# Side-chain choices in a minibinder for a Bacillales disulfide oxidoreductase

The target is a disulfide oxidoreductase from Bacillales, and the chain shown may be a single domain of the protein.

Target sequence: MTVDIKVFGTEQLCASCVNLPSAKETAEWLEAALSRKYGSDSIRIVYSDFQQPQTDDDKSWANRIIEEDLWYPLVVISGEIVGEGNPKLKDIYEKLESMGVQPIASTAEAE

The site combines helical surface with two loops. Facing it is a minibinder of 75 residues.

Starting binder sequence: NRARRRPESNRLNLSEEQAREVARYFYDSFRDANPDASEAEAEELFEQFWNVMEDKYQPKAKAAMLRIVRELMRQ

Co-folded model of the target and the binder:
Amino acid sequence: MTVDIKVFGTEQLCASCVNLPSAKETAEWLEAALSRKYGSDSIRIVYSDFQQPQTDDDKSWANRIIEEDLWYPLVVISGEIVGEGNPKLKDIYEKLESMGVQPIASTAEAE
Amino acid sequence: NRARRRPESNRLNLSEEQAREVARYFYDSFRDANPDASEAEAEELFEQFWNVMEDKYQPKAKAAMLRIVRELMRQ
């Protein structure tokens, strides 16, 4: 089973935060960390620019981000927000494991 | 897409304070989920983070960030 993890962000730069990871870089970091813990076949990171949404679902999320003034990067799994701003691995771990995704045996920290 | 390195002249040269901000970003993203992680485990995860960010920062930033991660782990 491969779980899609949507990461919403935009490429618009903030002068005071140019040194921190971008939303896209954060998506890549999350992919690396989650692939290490759960295996690369268990998860798939999908990055979406909320200023250029490609699907109707992404457009709905983009509208919600703007209307609710949500912080990005916004992490969505199975229609649920699991991270906003600086996403925390704990919240993502809990959601994935609630869906039946299990850590691989070589990551002792998870067991 | 990730095969090509950014030329070093385009990479950010971080001050000590800026390197600390990035190191804290990394640390805060994993800390609560990995309360029992050893320094070695944190360093392995930091290597994954660095591999993603390598093209963004000057290479000397790695040593500064890792030193700060070790400091945060020891508090």

On the target, one loop runs from Val18 to Ser22 and leads into a helix bearing Glu25, Thr26, Glu28, Trp29, Ala32 and Arg36. The other loop, Asn86 to Lys88, precedes the helical residues Leu89, Lys90 and Tyr93. The binder meets this surface mainly through its helices 1 and 2.

All structures and binding effects described here are predictions, and they may be mistaken. Each candidate is compared with the template, meaning the best design so far, which at first is the starting binder.

## 1. Lys56Ile

Lys56, in binder helix 2, lies against target Glu25 and forms a salt bridge with it. The isoleucine candidate underperforms the template by a wide margin in silico. It has no reliably predicted pose, but losing the charge pair is a plausible cause.

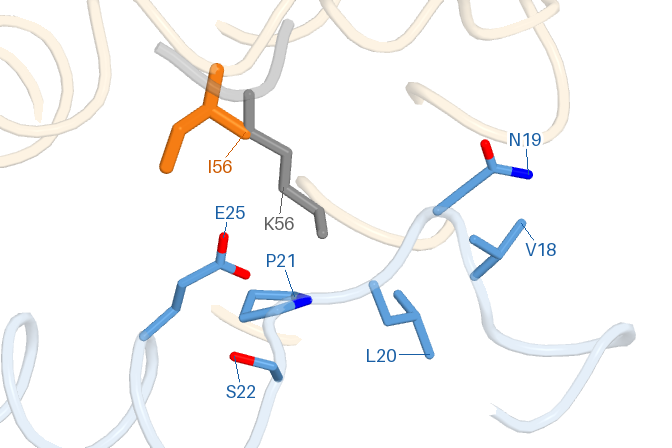
Lys56Ile is overlaid on the template pose near target Asn19 and Glu25, with the old side chain gray, the new one orange and target residues blue. Only one of the repeated predictions is pictured each time, with dashes for its possible hydrogen bonds; some don't hold up in repeat predictions, and the text doesn't count them.

## 2. Glu41Tyr

Binder Glu41, also in helix 2, makes no persistent contact with the target. With tyrosine here, the candidate performs about as well as the template in silico and is not kept.

The pose shifts, and Tyr41 meets target Arg36 and Ala108. Binder Phe26 reaches target Pro21, binder Phe30 reaches target Trp29, and binder Asn34 hydrogen-bonds to target Tyr93. However, binder Phe49 and Met53 leave target Pro21, and binder Val52 leaves target Trp29. The gains and losses appear to cancel.

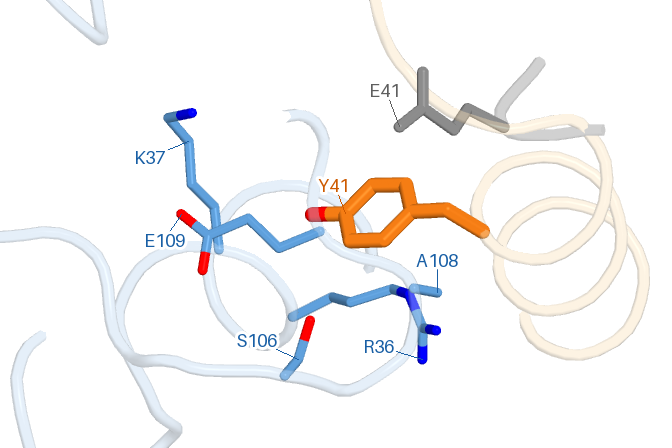
Glu41Tyr is shown with target Arg36, Lys37 and Ala108.

## 3. Leu45Phe

Leu45 of binder helix 2 rests on target Trp29 and Ala33. Phenylalanine underperforms in silico, and the binder's placement becomes uncertain. Both residues are hydrophobic, so the difficulty may be fitting a larger, rigid ring against the target helix.

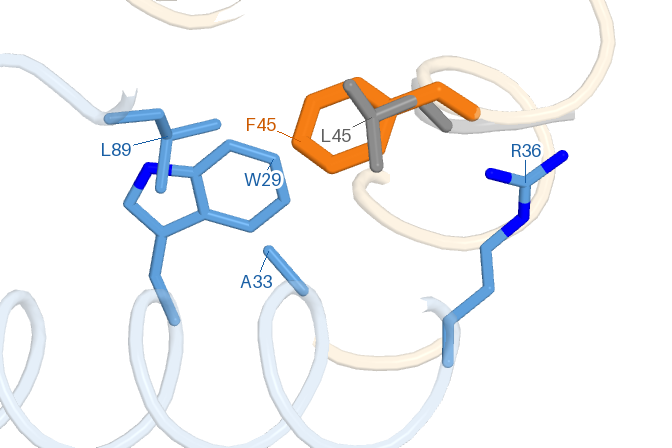
Leu45Phe is superimposed on the template pose beside target Trp29 and Ala33.

## 4. Met53Tyr

Binder Met53 extends from helix 2 to target Pro21 and Glu25. In silico, the tyrosine candidate underperforms severely, leaving no dependable picture of its contacts. Methionine can bend to follow a surface, whereas a broad ring with a polar tip probably cannot occupy the same space.

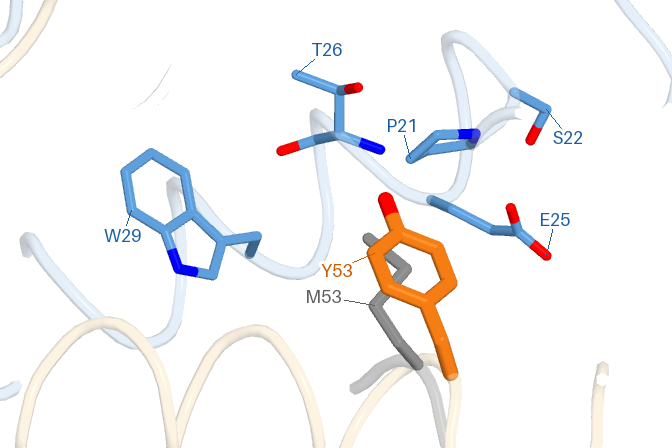
Met53Tyr appears with target Pro21, Ser22 and Glu25.

## 5. Leu12Asn

Leu12, in a binder loop, only grazes target Val18 and Asn19. Substituting asparagine gives a candidate that underperforms in silico and cannot be placed with confidence. Such light contact explains little, although leucine may help organize its own loop.

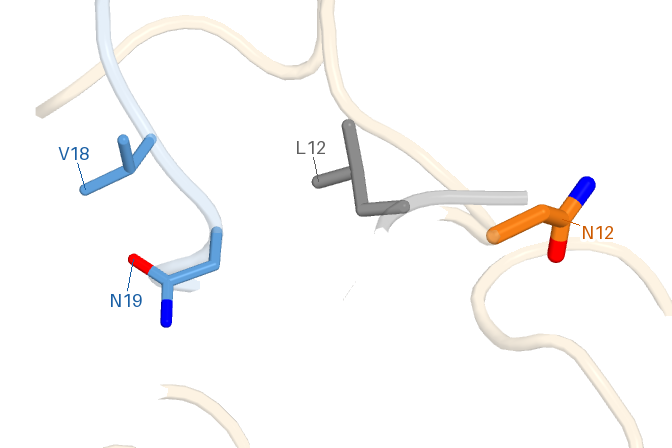
Leu12Asn is shown beside target Val18 and Asn19.

## 6. Phe26Tyr

Phe26 of binder helix 1 sits against target Trp29, and tyrosine adds just a hydroxyl to its ring. The candidate underperforms in silico, with its interface unresolved. One possible reason is that the hydroxyl enters a nonpolar space where it finds no hydrogen-bond partner.

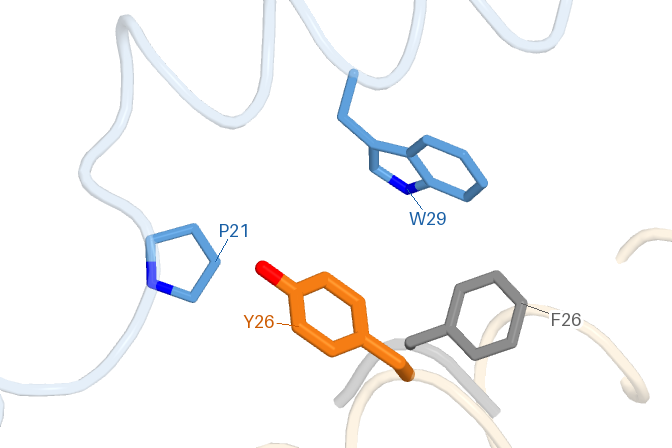
Phe26Tyr is overlaid on the template pose with target Pro21 and Trp29.

## 7. Lys56Gly

Glycine removes the binder side chain that pairs with target Glu25. This candidate underperforms in silico and yields no trustworthy pose. The missing salt bridge is again a likely factor, and glycine's backbone flexibility may also weaken helix 2.

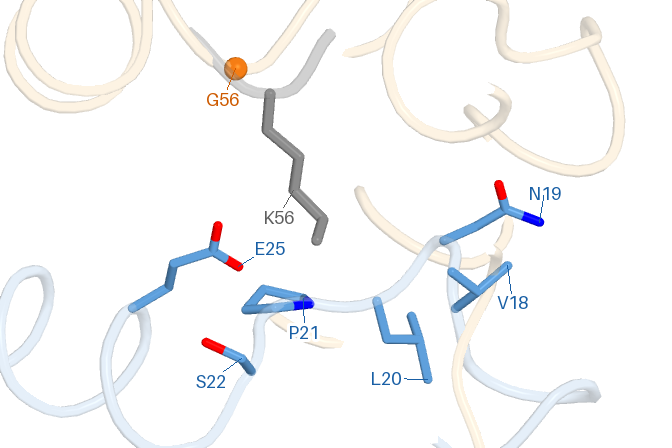
Lys56Gly is placed on the template pose near target Asn19 and Glu25.

## 8. Lys56Arg

Arginine preserves the positive charge that binder Lys56 presents to target Glu25. The substitution underperforms in silico, and its contacts cannot be assigned. Charge alone therefore seems insufficient: lysine's reach and compact amino group may suit this spot better than a longer side chain with a flat guanidinium group.

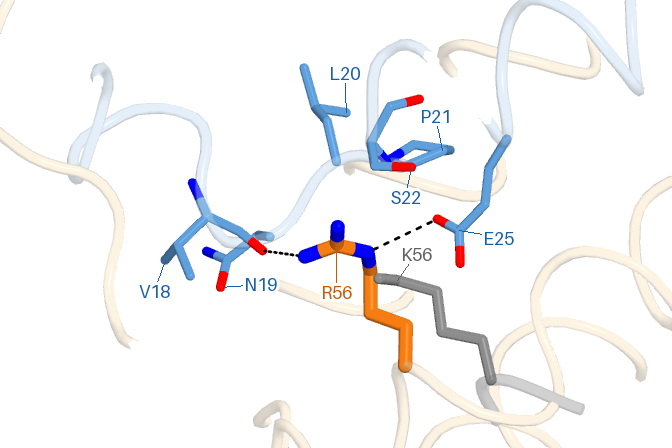
Lys56Arg is shown with the target's Val18 to Ser22 loop and Glu25.

## 9. Val22Ala

Val22, in binder helix 1, makes only glancing contact with target Asn19 and Leu20. Alanine underperforms heavily in silico, and no clear binding mode emerges. The direct contacts do not account for so large an effect; valine may support the packing of neighboring binder side chains.

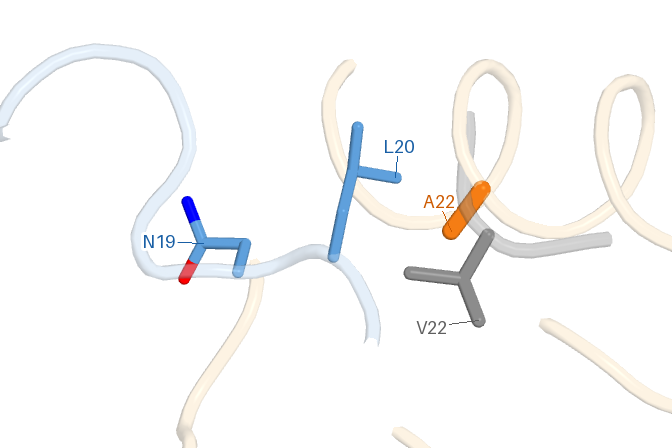
Val22Ala is superimposed on the template pose beside target Asn19 and Leu20.

## 10. Lys56Tyr

Here a neutral aromatic residue replaces the binder lysine that bridges to target Glu25. The candidate underperforms in silico and lacks a dependable pose. Together with isoleucine, glycine and arginine, this result suggests that the position depends on both lysine's charge and its shape.

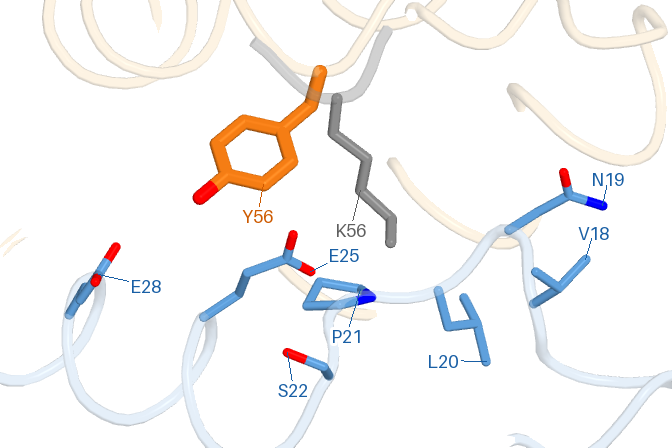
Lys56Tyr is overlaid on the template pose near target Glu25 and Glu28.

## 11. Val52Leu

Val52 of binder helix 2 nestles against target Glu28 and Trp29. Leucine, one carbon larger, underperforms in silico and leaves the arrangement of the complex in doubt. Since leucine generally favors helices more than valine does, crowding at the interface is a likelier cause than a weakened helix.

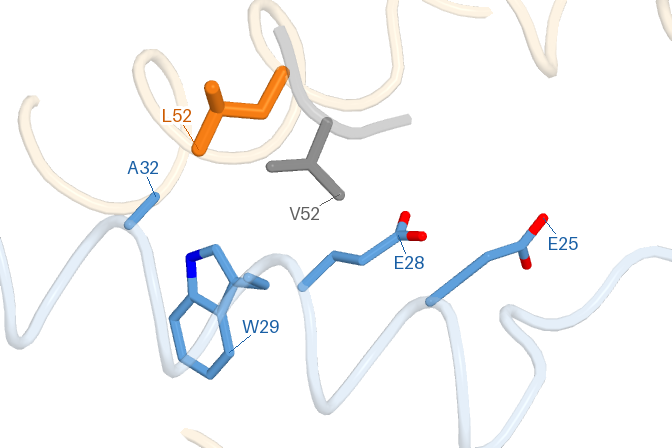
Val52Leu appears with target Glu25, Glu28, Trp29 and Ala32.

## 12. Phe49Gln

From helix 2, binder Phe49 touches both Pro21 and Trp29 of the target. The glutamine candidate greatly underperforms in silico, with no reliable placement. A flexible polar amide probably cannot replace the broad nonpolar face that phenylalanine offers these rings.

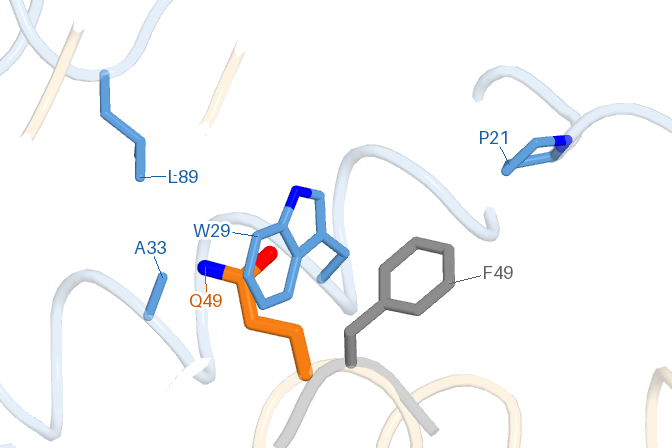
Phe49Gln is placed on the template pose with target Pro21, Trp29 and Leu89.

## 13. Ser29Tyr

Ser29, in binder helix 1, hydrogen-bonds to target Trp29, and its backbone bonds to that of target Leu89. Tyrosine comes out roughly level with the template in silico, so serine stays.

The new ring lies against target Thr26 and Pro87. Elsewhere, binder Arg6 gains a salt bridge to target Glu25, and binder Asp32 meets target Lys88. These contacts may simply compensate for the lost hydrogen bonds.

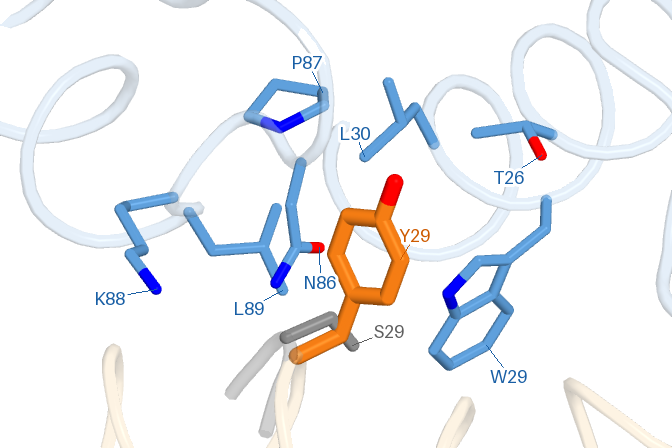
Ser29Tyr is shown among target Thr26, Trp29, Pro87 and Leu89.

## 14. Val22Ser

Serine puts a small polar group where binder Val22 brushes target Asn19 and Leu20. In silico it underperforms by a large margin, and its contacts are uncertain. Alanine and serine both remove branched hydrophobic bulk, which supports the inference that valine has a structural role.

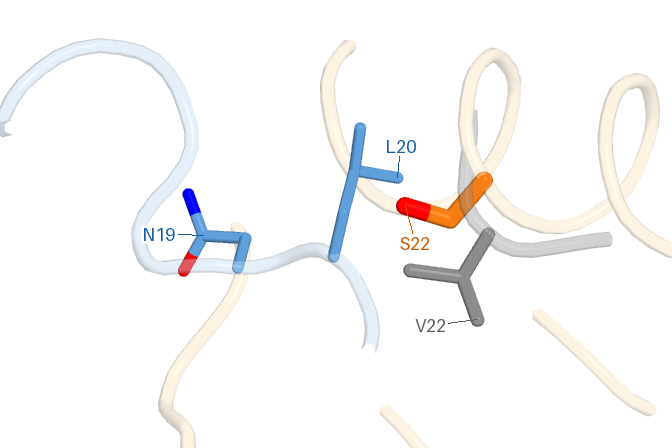
Val22Ser is overlaid on the template pose next to target Asn19 and Leu20.

## 15. Tyr25Trp

Tyr25 of binder helix 1 contacts target Pro21 and Asn86 and hydrogen-bonds to target Thr26. The tryptophan candidate outperforms the template in silico and takes its place.

Trp25 gives up that hydrogen bond but lies against target Leu20, Pro21, Thr26, Trp29 and Asn86. The larger indole spans both loops and the helix, and this wider coverage probably outweighs the lost polar interaction.

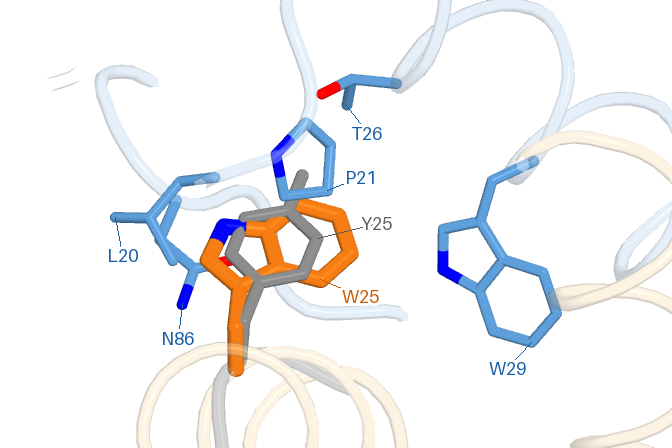
Tyr25Trp appears with target Leu20, Pro21, Thr26, Trp29 and Asn86.

## 16. Leu45Met

In the template carrying Trp25, binder Leu45 rests on target Trp29. Methionine makes essentially no difference in silico, and leucine is retained. The new side chain touches the same target residue. Given the earlier phenylalanine result, the position seems to accept a hydrophobic chain of moderate size more readily than a ring.

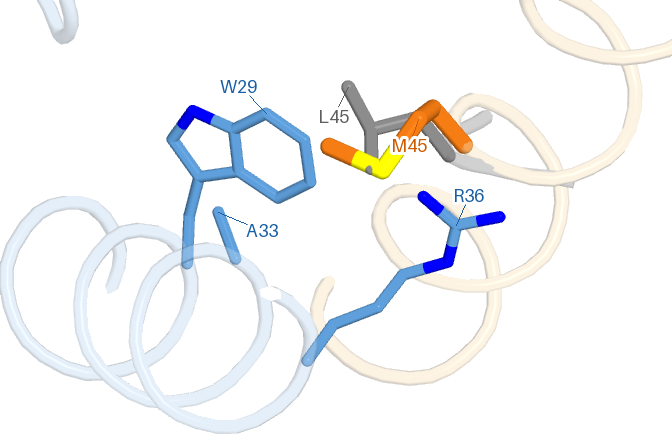
Leu45Met is shown beside target Trp29, Ala33 and Arg36.

## 17. Phe30Trp

Phe30, in binder helix 1, only just reaches target Leu89. With tryptophan here, the candidate far outperforms the template in silico, and the substitution is carried forward alongside Tyr25Trp.

Trp30 makes only light contact with target Trp29 and Leu89, while binder Gln48 regains a contact with target Arg36 seen in the starting design. These modest changes do not fully explain the result. The indole may fill space between the binder's helices and steady the face they present.

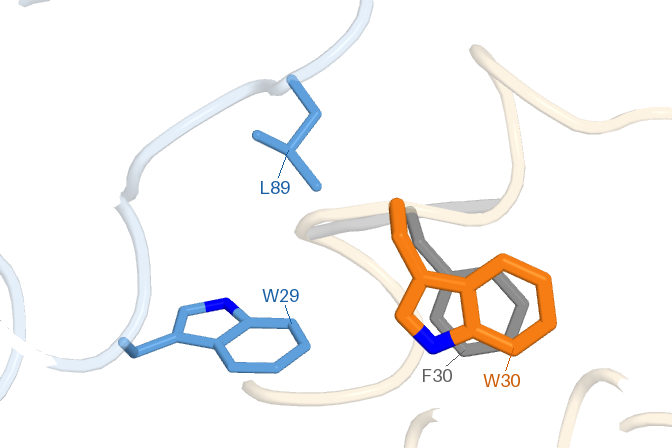
Phe30Trp appears with target Trp29 and Leu89.

## 18. Gln48Leu

Gln48 of binder helix 2 lies against target Arg36. Leucine outperforms it in silico and joins the template. Leu48 keeps the Arg36 contact and also reaches target Ala32. A nonpolar side chain likely suits the alanine methyl group and the hydrocarbon stem of arginine, whose charge is confined to its tip.

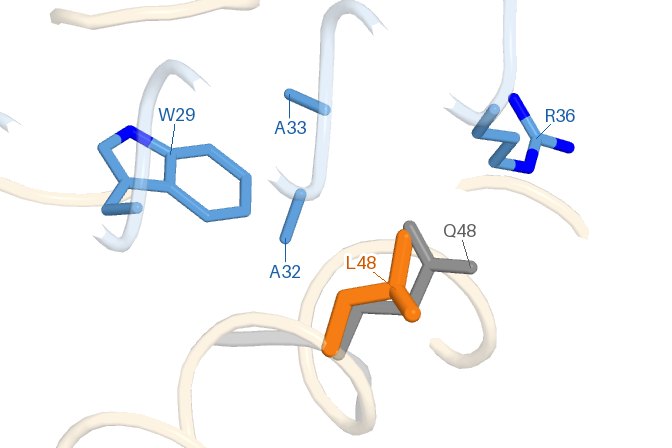
Gln48Leu is shown with target Trp29, Ala32, Ala33 and Arg36.

## The final design

The best design of the series carries Tyr25Trp + Phe30Trp + Gln48Leu. It far outperforms the starting binder in silico, and its interface is predicted with confidence.

Final binder sequence: NRARRRPESNRLNLSEEQAREVARWFYDSWRDANPDASEAEAEELFELFWNVMEDKYQPKAKAAMLRIVRELMRQ

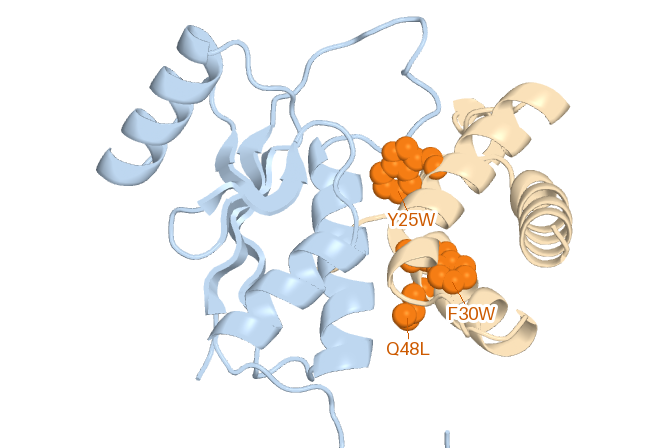
The final complex has the target in pale blue and the binder in pale orange, with side chains that differ from the start as orange spheres.

## What this target wants from a binder

The predictions favor a hydrophobic face centered on target Pro21 and Trp29. Binder Trp25 and Phe49 touch both, Phe26, Leu45 and Val52 gather around the target tryptophan, and Met53 covers the proline. Binder Leu48 extends this face to target Ala32 and Arg36. Tryptophan at binder position 30, valine at 22 and leucine at 12 are also favored, possibly as structural support.

Polar contacts border the modelled patch. Binder Lys56 pairs with target Glu25 and is preferred to every replacement tried. Binder Glu44 and Asp32 pair with target Arg36 and Lys88, respectively, although no substitution tests their value. There is some latitude in the binder, with methionine tolerated at 45 and tyrosine at 29 or 41.

The predictions disfavor shrinking binder Val22, adding polarity at 12, 26 or 49, and introducing bulkier side chains such as phenylalanine at 45, leucine at 52 or tyrosine at 53. They favor large aromatic rings at 25 and 30 and an aliphatic side chain at 48, with the close fit of the rest of helix 2 preserved.